Engineering a nanobody against adenine phosphoribosyltransferase

The surface covered by this nanobody lay on adenine phosphoribosyltransferase from Yersinia pseudotuberculosis serotype I, where helices and adjoining loops presented acidic, small polar and nonpolar residues. All structures and effects on binding described here came from computation rather than experiment.

Target sequence: MTVSASKTAQQLKYIKDSIKTIPDYPKAGILFRDVTSLLENPKAYSASIELLSEHYSESGVTKVVGTEARGFLFGAPVALALGVGFVPVRKPGKLPRETISESYELEYGTDTLEIHTDSIQPGDKVLVVDDLLATGGTIEATVKLIRRLGGEVVHAAFIINLPELGGEARLTQQGIHCYSLVSFDGH

Starting nanobody: QLQLVESGGGLVQAGGSMRLSCAASGTIERYHFGWHRQAPGKQRELVAKILVIGPFYDDSVKGRFTISRDNTKNTVYLQMNSLKVEDTAVYYCAAVEINKGGEYYWGQGTQVTVSS

In silico complex, binder last:
């Protein structure tokens, strides 16, 4: 019997219970999993960072990349705990140095992400962190940016997985191993 | 090559306290550290880790054990309070290099024996 597994399960339940679900937000039929209620809870927030950081403490990660804006809120503390640099990925026009960009498709239209060209070097092992894994498009675009700069990315971490939306399977096909603290069924 | 030497182990009665030290042969700021333990006939298990900003503990020792580091003395500590007979083990200091991962550097271990 692993006592630590039982207490870890209690931590994960506590984290999951700290996330409010907002029905019909931003539009009808959506169950929004609101991480801001977790962020407001210092025990849940601290536990989330501790669990993510410990999971990757021996993986040789050299950089953590987080996506705007909720990915920053988890990726930056994880980078700090691991003793590595944090690299933001942002929407166009937000980063002040030279960038490259990658676009990805939405239900209607496209969106674009940018990263500084000098933030990732060949030889970097990158952990990508975001709050939520849904369809995987944002993360896929982020992975493409990192790889175009010569970085190695095989890990992505999340607070929330929505497994019915297929993002984990999509990222696995790209050679990405996903780790999520909690999951929600039903969108 | 980083070398680690543990000290501070010995015999202690249940309910007592003990502090282990792990002296490193060089600067430690670029490493994550851990204490692991191995009881007779059992596999080595993680007890505690210390990353750049925070410690992490196995549930079996949380609230009783405290890991800390002193970068100026190149030393990592494990304060063990409220010791139980089941804490009896050889305790190993371990280090992994930030940014490189992979290989652990291990000390040779120090015996902790908790008597009832």
């Amino acid at each position: 019997m692993t006592v630590s597994a039982s207490k870890t399960a209690q931590q994960l339940k506590y984290i999951k219970d700290s996330i409010k679900t907002i029905p019909d937000y931003p539009k009808a039929g959506i169950l929004f999993r609101d991480v801001t209620s977790l962020l407001e809870n210092p025990k849940a927030y601290s536990a989330s960072i501790e669990l993510l950081s410990e999971h990757y403490s021996e993986s040789g990660v050299t950089k953590v990349v987080g996506t705007e804006a909720r990915g920053f809120l988890f990726g930056a503390p994880v980078a700090l705990a691991l003793g590595v640099g944090f690299v933001p990925v942002r929407k166009p026009g937000k980063l002040p140095r030279e960038t490259i960009s990658e676009s990805y498709e939405l239900e209607y239209g496209t969106d674009t992400l940018e990263i500084h060209t000098d933030s990732i070097q060949p030889g970097d092992k990158v952990l990508v962190v975001d709050d939520l894994l849904a369809t995987g498009g944002t993360i896929e675009a982020t992975v493409k940016l990192i790889r175009r700069l010569g970085g190695e990315v095989v890990h992505a971490a999340f607070i929330i997985n929505l497994p019915e939306l297929g993002g984990e399977a999509r990222l696995t096909q790209q050679g990405i191993h996903c780790y999520s603290l909690v999951s929600f069924d039903g969108h | 090559q980083l070398q680690l030497v543990e000290s501070g182990g010995g015999l202690v009665q249940a309910g007592g306290s003990m502090r282990l030290s792990c002296a490193a042969s060089g600067t430690i700021e670029r490493y994550h550290f851990g204490w692991h333990r191995q009881a007779p006939g059992k596999q080595r298990e993680l007890v505690a880790k210390i990353l750049v900003i925070g410690p992490f503990y196995d549930d079996s020792v949380k609230g009783r054990f405290t890991i800390s580091r002193d970068n100026t003395k190149n030393t990592v500590y494990l304060q063990m309070n409220s010791l139980k007979v089941e804490d009896t083990a050889v305790y190993y200091c371990a280090a992994v290099e930030i940014n490189k991962g992979g290989e652990y550097y291990w000390g040779q271990g120090t015996q902790v024996t908790v008597s009832s």

Residues were numbered sequentially along each chain, not by an antibody scheme. Initially, CDR2 supplied much of the interface: its Lys49 formed salt bridges with target Glu54 and Glu58, while Leu51, Val52 and Ile53 gathered around target Ala81. Each variant was compared with the parent sequence, the best design up to that point.

The double mutation E29D and F56I lowered predicted affinity. In the parent, CDR1 Glu29 had no steady contact, whereas CDR2 Phe56 lay against target Glu54. The variant could not be placed reliably on the target.

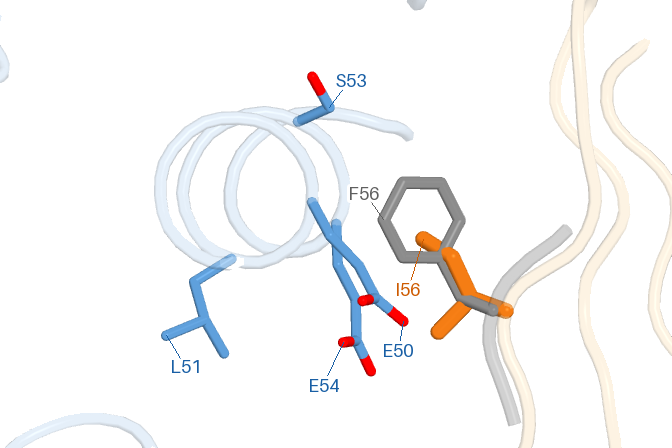
F56I near target Glu50, Leu51, Ser53 and Glu54, with the old side chain gray, the new one orange and target residues blue. The close-ups each come from a single predicted structure, whose polar contacts are dashed; the description keeps to bonds found in a majority of the models.

F56L with V96L was predicted to be deleterious. The ring against target Glu54 was removed, and CDR3 Val96, which had grazed target Ser57 and Glu58, was enlarged. No dependable binding mode emerged.

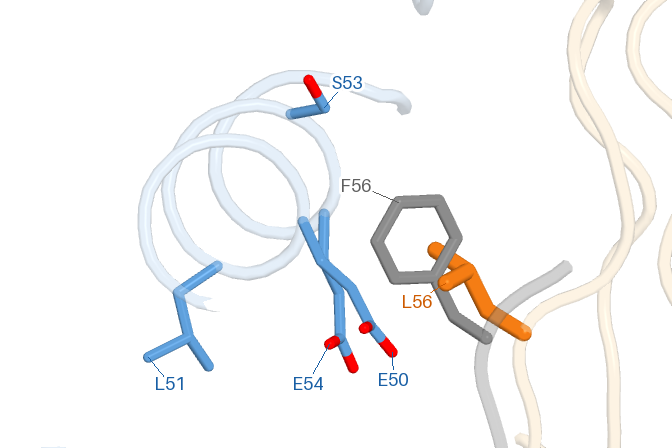
F56L near target Glu50, Ser53 and Glu54.

With F56L alone, computed binding went down. The complex was again uncertain, so this mutation sufficed for a loss. Leucine is also hydrophobic, which suggested that the broad, flat shape of phenylalanine mattered.

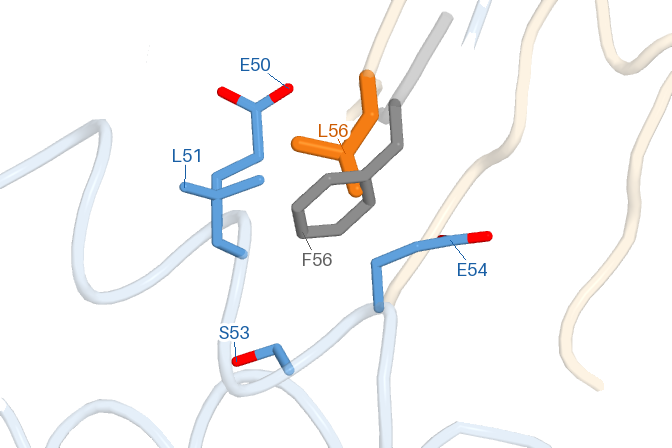
F56L beside target Glu50, Leu51, Ser53 and Glu54.

V52T and G54L, both in CDR2, raised predicted affinity and were carried forward. Thr52 kept the backbone hydrogen bond to target Ala81 and added bonds to the backbone of target Leu80 and Ala81. Leu54 rested against target Glu50 and Ala81, where glycine had made no steady contact. These gains apparently outweighed losing the salt bridge from binder Lys49 to target Glu58 and a hydrogen bond from binder Asp59 to target Lys7.

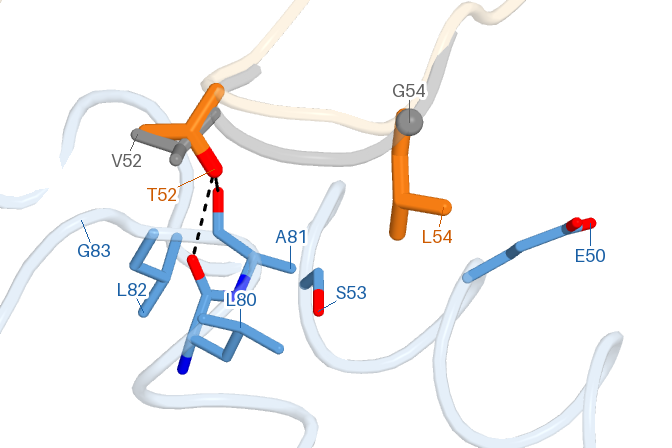
V52T and G54L with target Glu50, Leu80 and Ala81.

N99S in CDR3 was predicted to be beneficial and joined the parent sequence. Asn99 had leaned on target Thr62, whereas serine only brushed target Gly60, Val61 and Thr62. The contacts did not explain the gain.

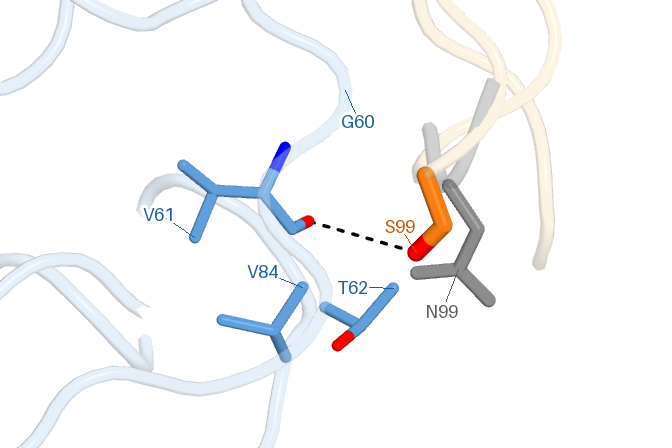
N99S near target Gly60, Val61 and Thr62.

Combining F56N and Y57S sent computed binding sharply down. Binder Phe56 had been touching target Met1, Glu50 and Glu54, while its neighbour Tyr57 scarcely reached Met1. Exchanging both rings for small polar groups probably removed useful packing, although the new geometry was uncertain.

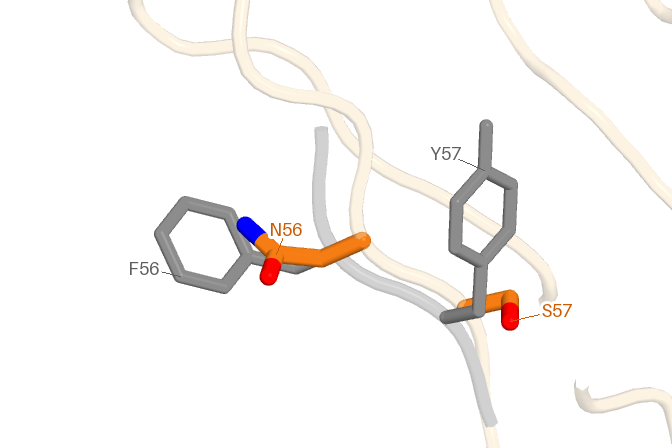
F56N and Y57S, with the old binder laid onto the new pose.

For K49H with I98L, predicted affinity was much lower. Binder Lys49 had made a salt bridge to target Glu54 and a hydrogen bond to target Ser57; CDR3 Ile98 had only skimmed target Leu82 to Val84. No reliable complex resulted, perhaps because histidine is shorter than lysine and mostly uncharged.

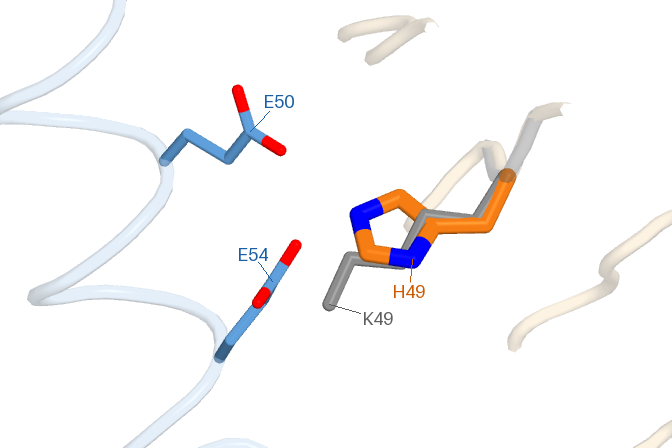
K49H near target Glu50 and Glu54, with the old binder overlaid on the new pose.

K49W with I98Y was expected to reduce affinity greatly. Bulky aromatics replaced both the lysine that paired with target Glu54 and the peripheral isoleucine, leaving the orientation unresolved. Lost charge and crowding were both plausible causes.

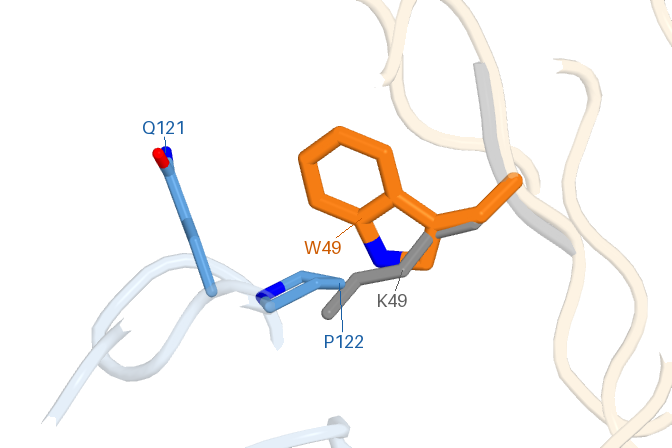
K49W near target Gln121 and Pro122, with the old binder overlaid on the new pose.

H32W and T52Q together were predicted to be strongly deleterious. CDR1 His32 had hydrogen-bonded to the target backbone at Ser57 and Leu82, as binder Thr52 had at Leu80 and Ala81. The variant had no convincing placement; larger side chains may not have fitted so near the main chain.

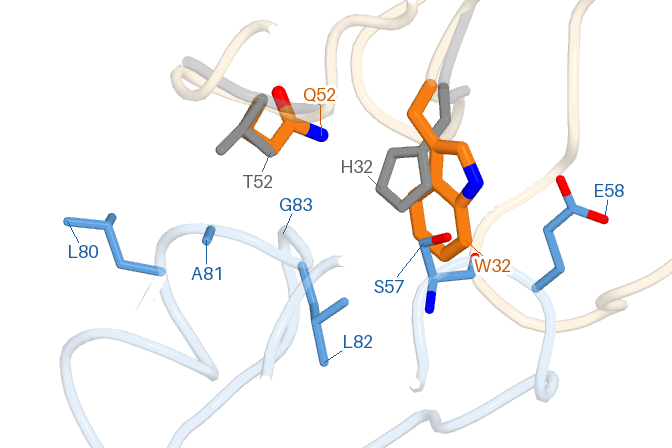
H32W and T52Q with target Ser57, Leu80, Ala81 and Leu82.

R30N with T52V was predicted to be neutral and was not retained. CDR1 Arg30 had hydrogen-bonded to the backbone of target Gly83, whereas asparagine found no steady partner. Binder Val52 kept only the backbone bond to target Ala81. This tolerance hinted that binder Leu54 had supplied much of the earlier gain, though no variant isolated it.

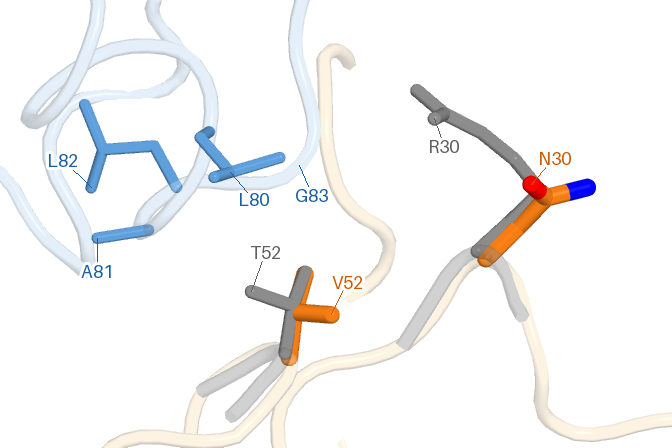
R30N and T52V near target Leu80 to Gly83.

Computed binding fell steeply with F56R and I98L. Binder Ile98 had made only marginal contact, but Phe56 had covered target Met1, Glu50 and Glu54. Arginine might seem suited to those glutamates, yet no trustworthy complex emerged, suggesting that charge could not substitute for the ring.

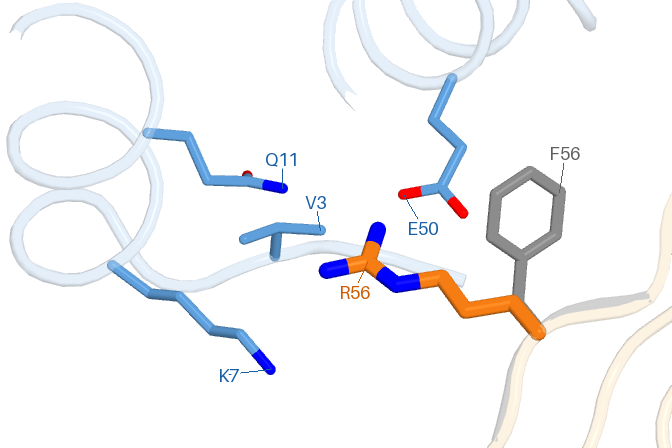
F56R near target Val3, Lys7, Gln11 and Glu50, with the old binder overlaid on the new pose.

E97R and S99G in CDR3 gave slightly higher predicted affinity and were kept. Binder position 97 made no steady contact in either form, and Gly99 grazed target Gly60 to Thr62 as serine had. A more positive loop may have suited the acidic surface, but direct contacts offered no explanation.

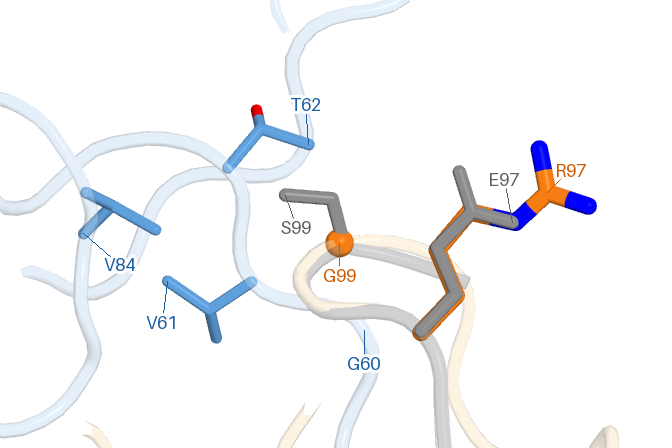
E97R and S99G with target Gly60, Val61 and Thr62.

F56N by itself was expected to reduce affinity severely. The ring had rested on target Glu50 and Glu54; asparagine touched and hydrogen-bonded to Glu50 only. Binder Lys49 regained its salt bridge to target Glu58, while binder Leu51 lost contact with target Ser57. The added polar bonds apparently could not repay the lost packing.

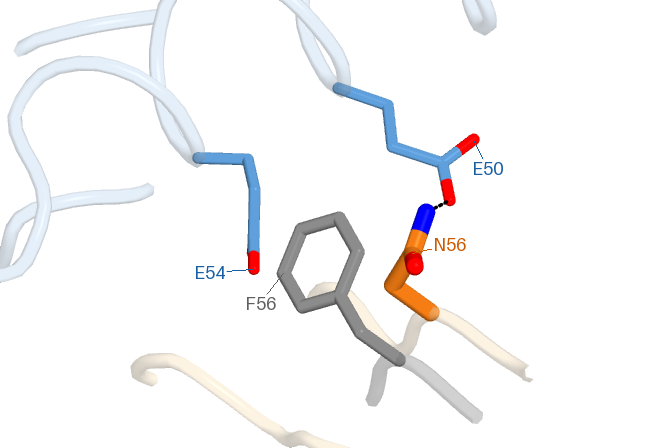
F56N beside target Glu50 and Glu54.

V96N left computed binding essentially unchanged, and the parent stood. Valine had just reached target Glu58, and asparagine was similarly peripheral. Binder Lys49 traded packing on target Glu54 for a salt bridge to target Glu58, possibly an even exchange.

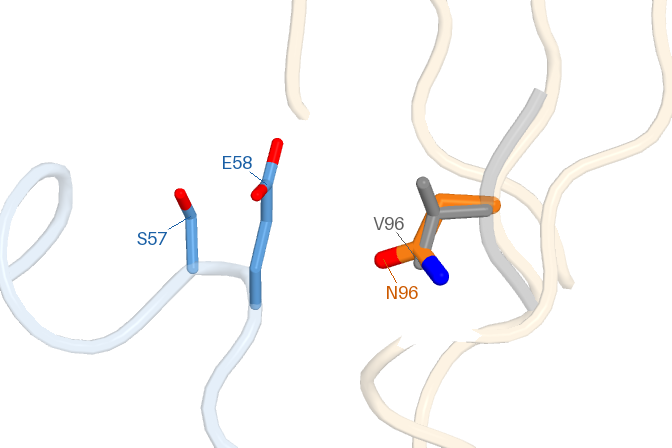
V96N near target Ser57 and Glu58.

K49E with G102N lowered predicted affinity greatly. Binder Lys49 had contacted target Glu54 and Ser57, while CDR3 Gly102 had brushed target Glu58. The variant's position was uncertain, but as with histidine and tryptophan, losing the positive charge beside target glutamates was a likely cause, here perhaps compounded by repulsion.

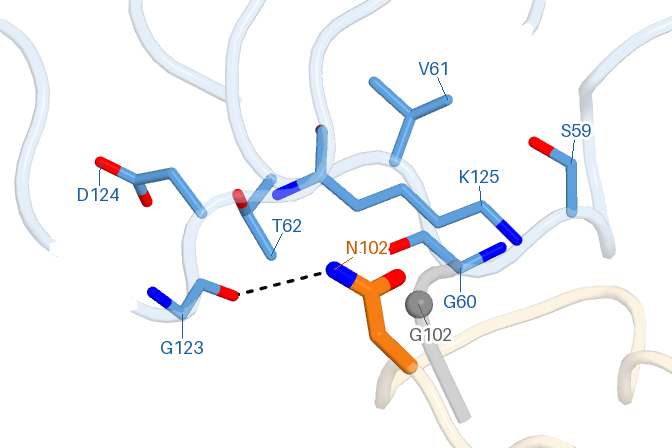
G102N near target Ser59 to Thr62 and Gly123 to Lys125, with the old binder overlaid on the new pose.

G101K and Y104H in CDR3 were expected to enhance affinity greatly, and both entered the parent sequence. Lys101, like glycine, made only glancing contact, while His104 kept tyrosine's hydrogen bond to target Glu58 and added packing against it. The whole nanobody also shifted: its His32 exchanged backbone partners from target Ser57 and Leu82 to Ala81, and its Lys49 reached target Met1 and Glu50. The gain may have reflected this reseating and could not be assigned to either mutation.

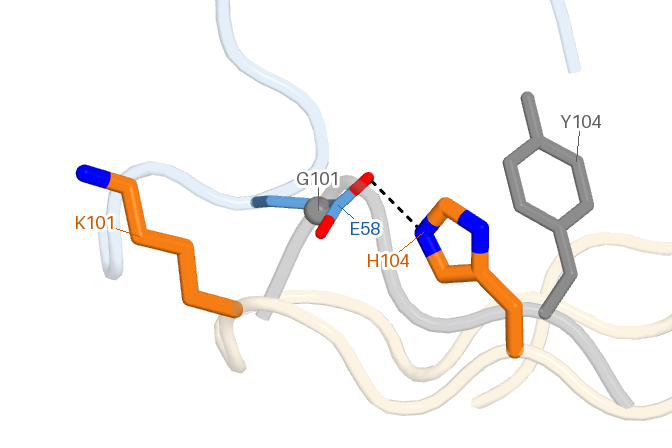
G101K and Y104H near target Glu58, with the old binder overlaid on the new pose.

With F56L and K100G, computed binding went down. Binder Leu56 touched target Glu50 and Glu54, where phenylalanine had touched Glu50, and CDR3 position 100 stayed peripheral. The nanobody shifted again, its His32 returning to target Ser57 and Leu82 and its Lys49 leaving target Met1 and Glu50, which may have undone part of the preceding gain.

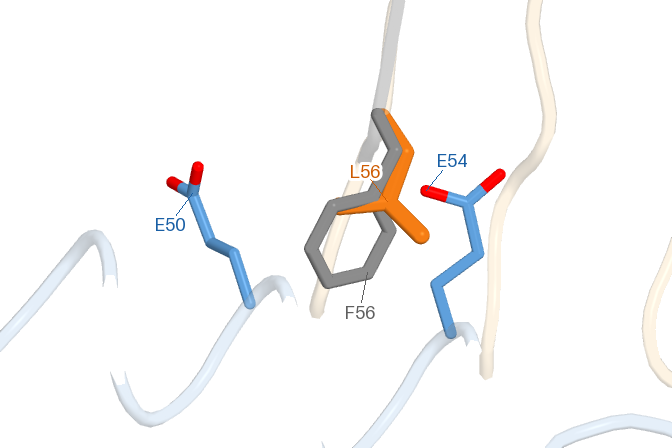
F56L near target Glu50 and Glu54, with the old binder overlaid on the new pose.

The best design therefore carried V52T, G54L, E97R, N99G (by way of serine), G101K and Y104H. Its interface was modelled with confidence, and its predicted affinity was far higher than at the start.

Final nanobody: QLQLVESGGGLVQAGGSMRLSCAASGTIERYHFGWHRQAPGKQRELVAKILTILPFYDDSVKGRFTISRDNTKNTVYLQMNSLKVEDTAVYYCAAVRIGKKGEHYWGQGTQVTVSS

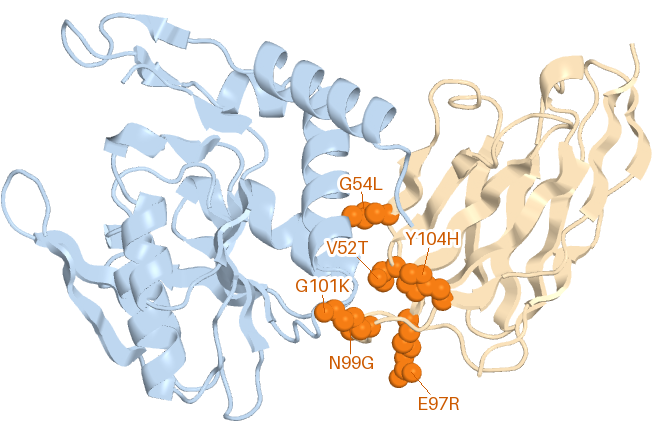
The final complex, with the target pale blue, the binder pale orange and side chains that differ from the start as orange spheres.

Overall, the predictions favored a binder that met the target's glutamates with both charge and packing: Lys49 bridging target Glu50 and Glu54, Phe56 lying against Glu50, and His104, introduced alongside Lys101, bonding to target Glu58. Around target Leu80 and Ala81 they favored nonpolar side chains at binder positions 51, 53 and 54, with His32 and a compact residue at 52, threonine or valine, hydrogen-bonding to the target backbone. A small residue suited binder position 99. They disfavored every tested replacement of Phe56, whether aliphatic, polar or charged. On the less direct evidence of paired mutations, they also disfavored removing the positive charge at 49 or adding bulk at 32 and 52 together.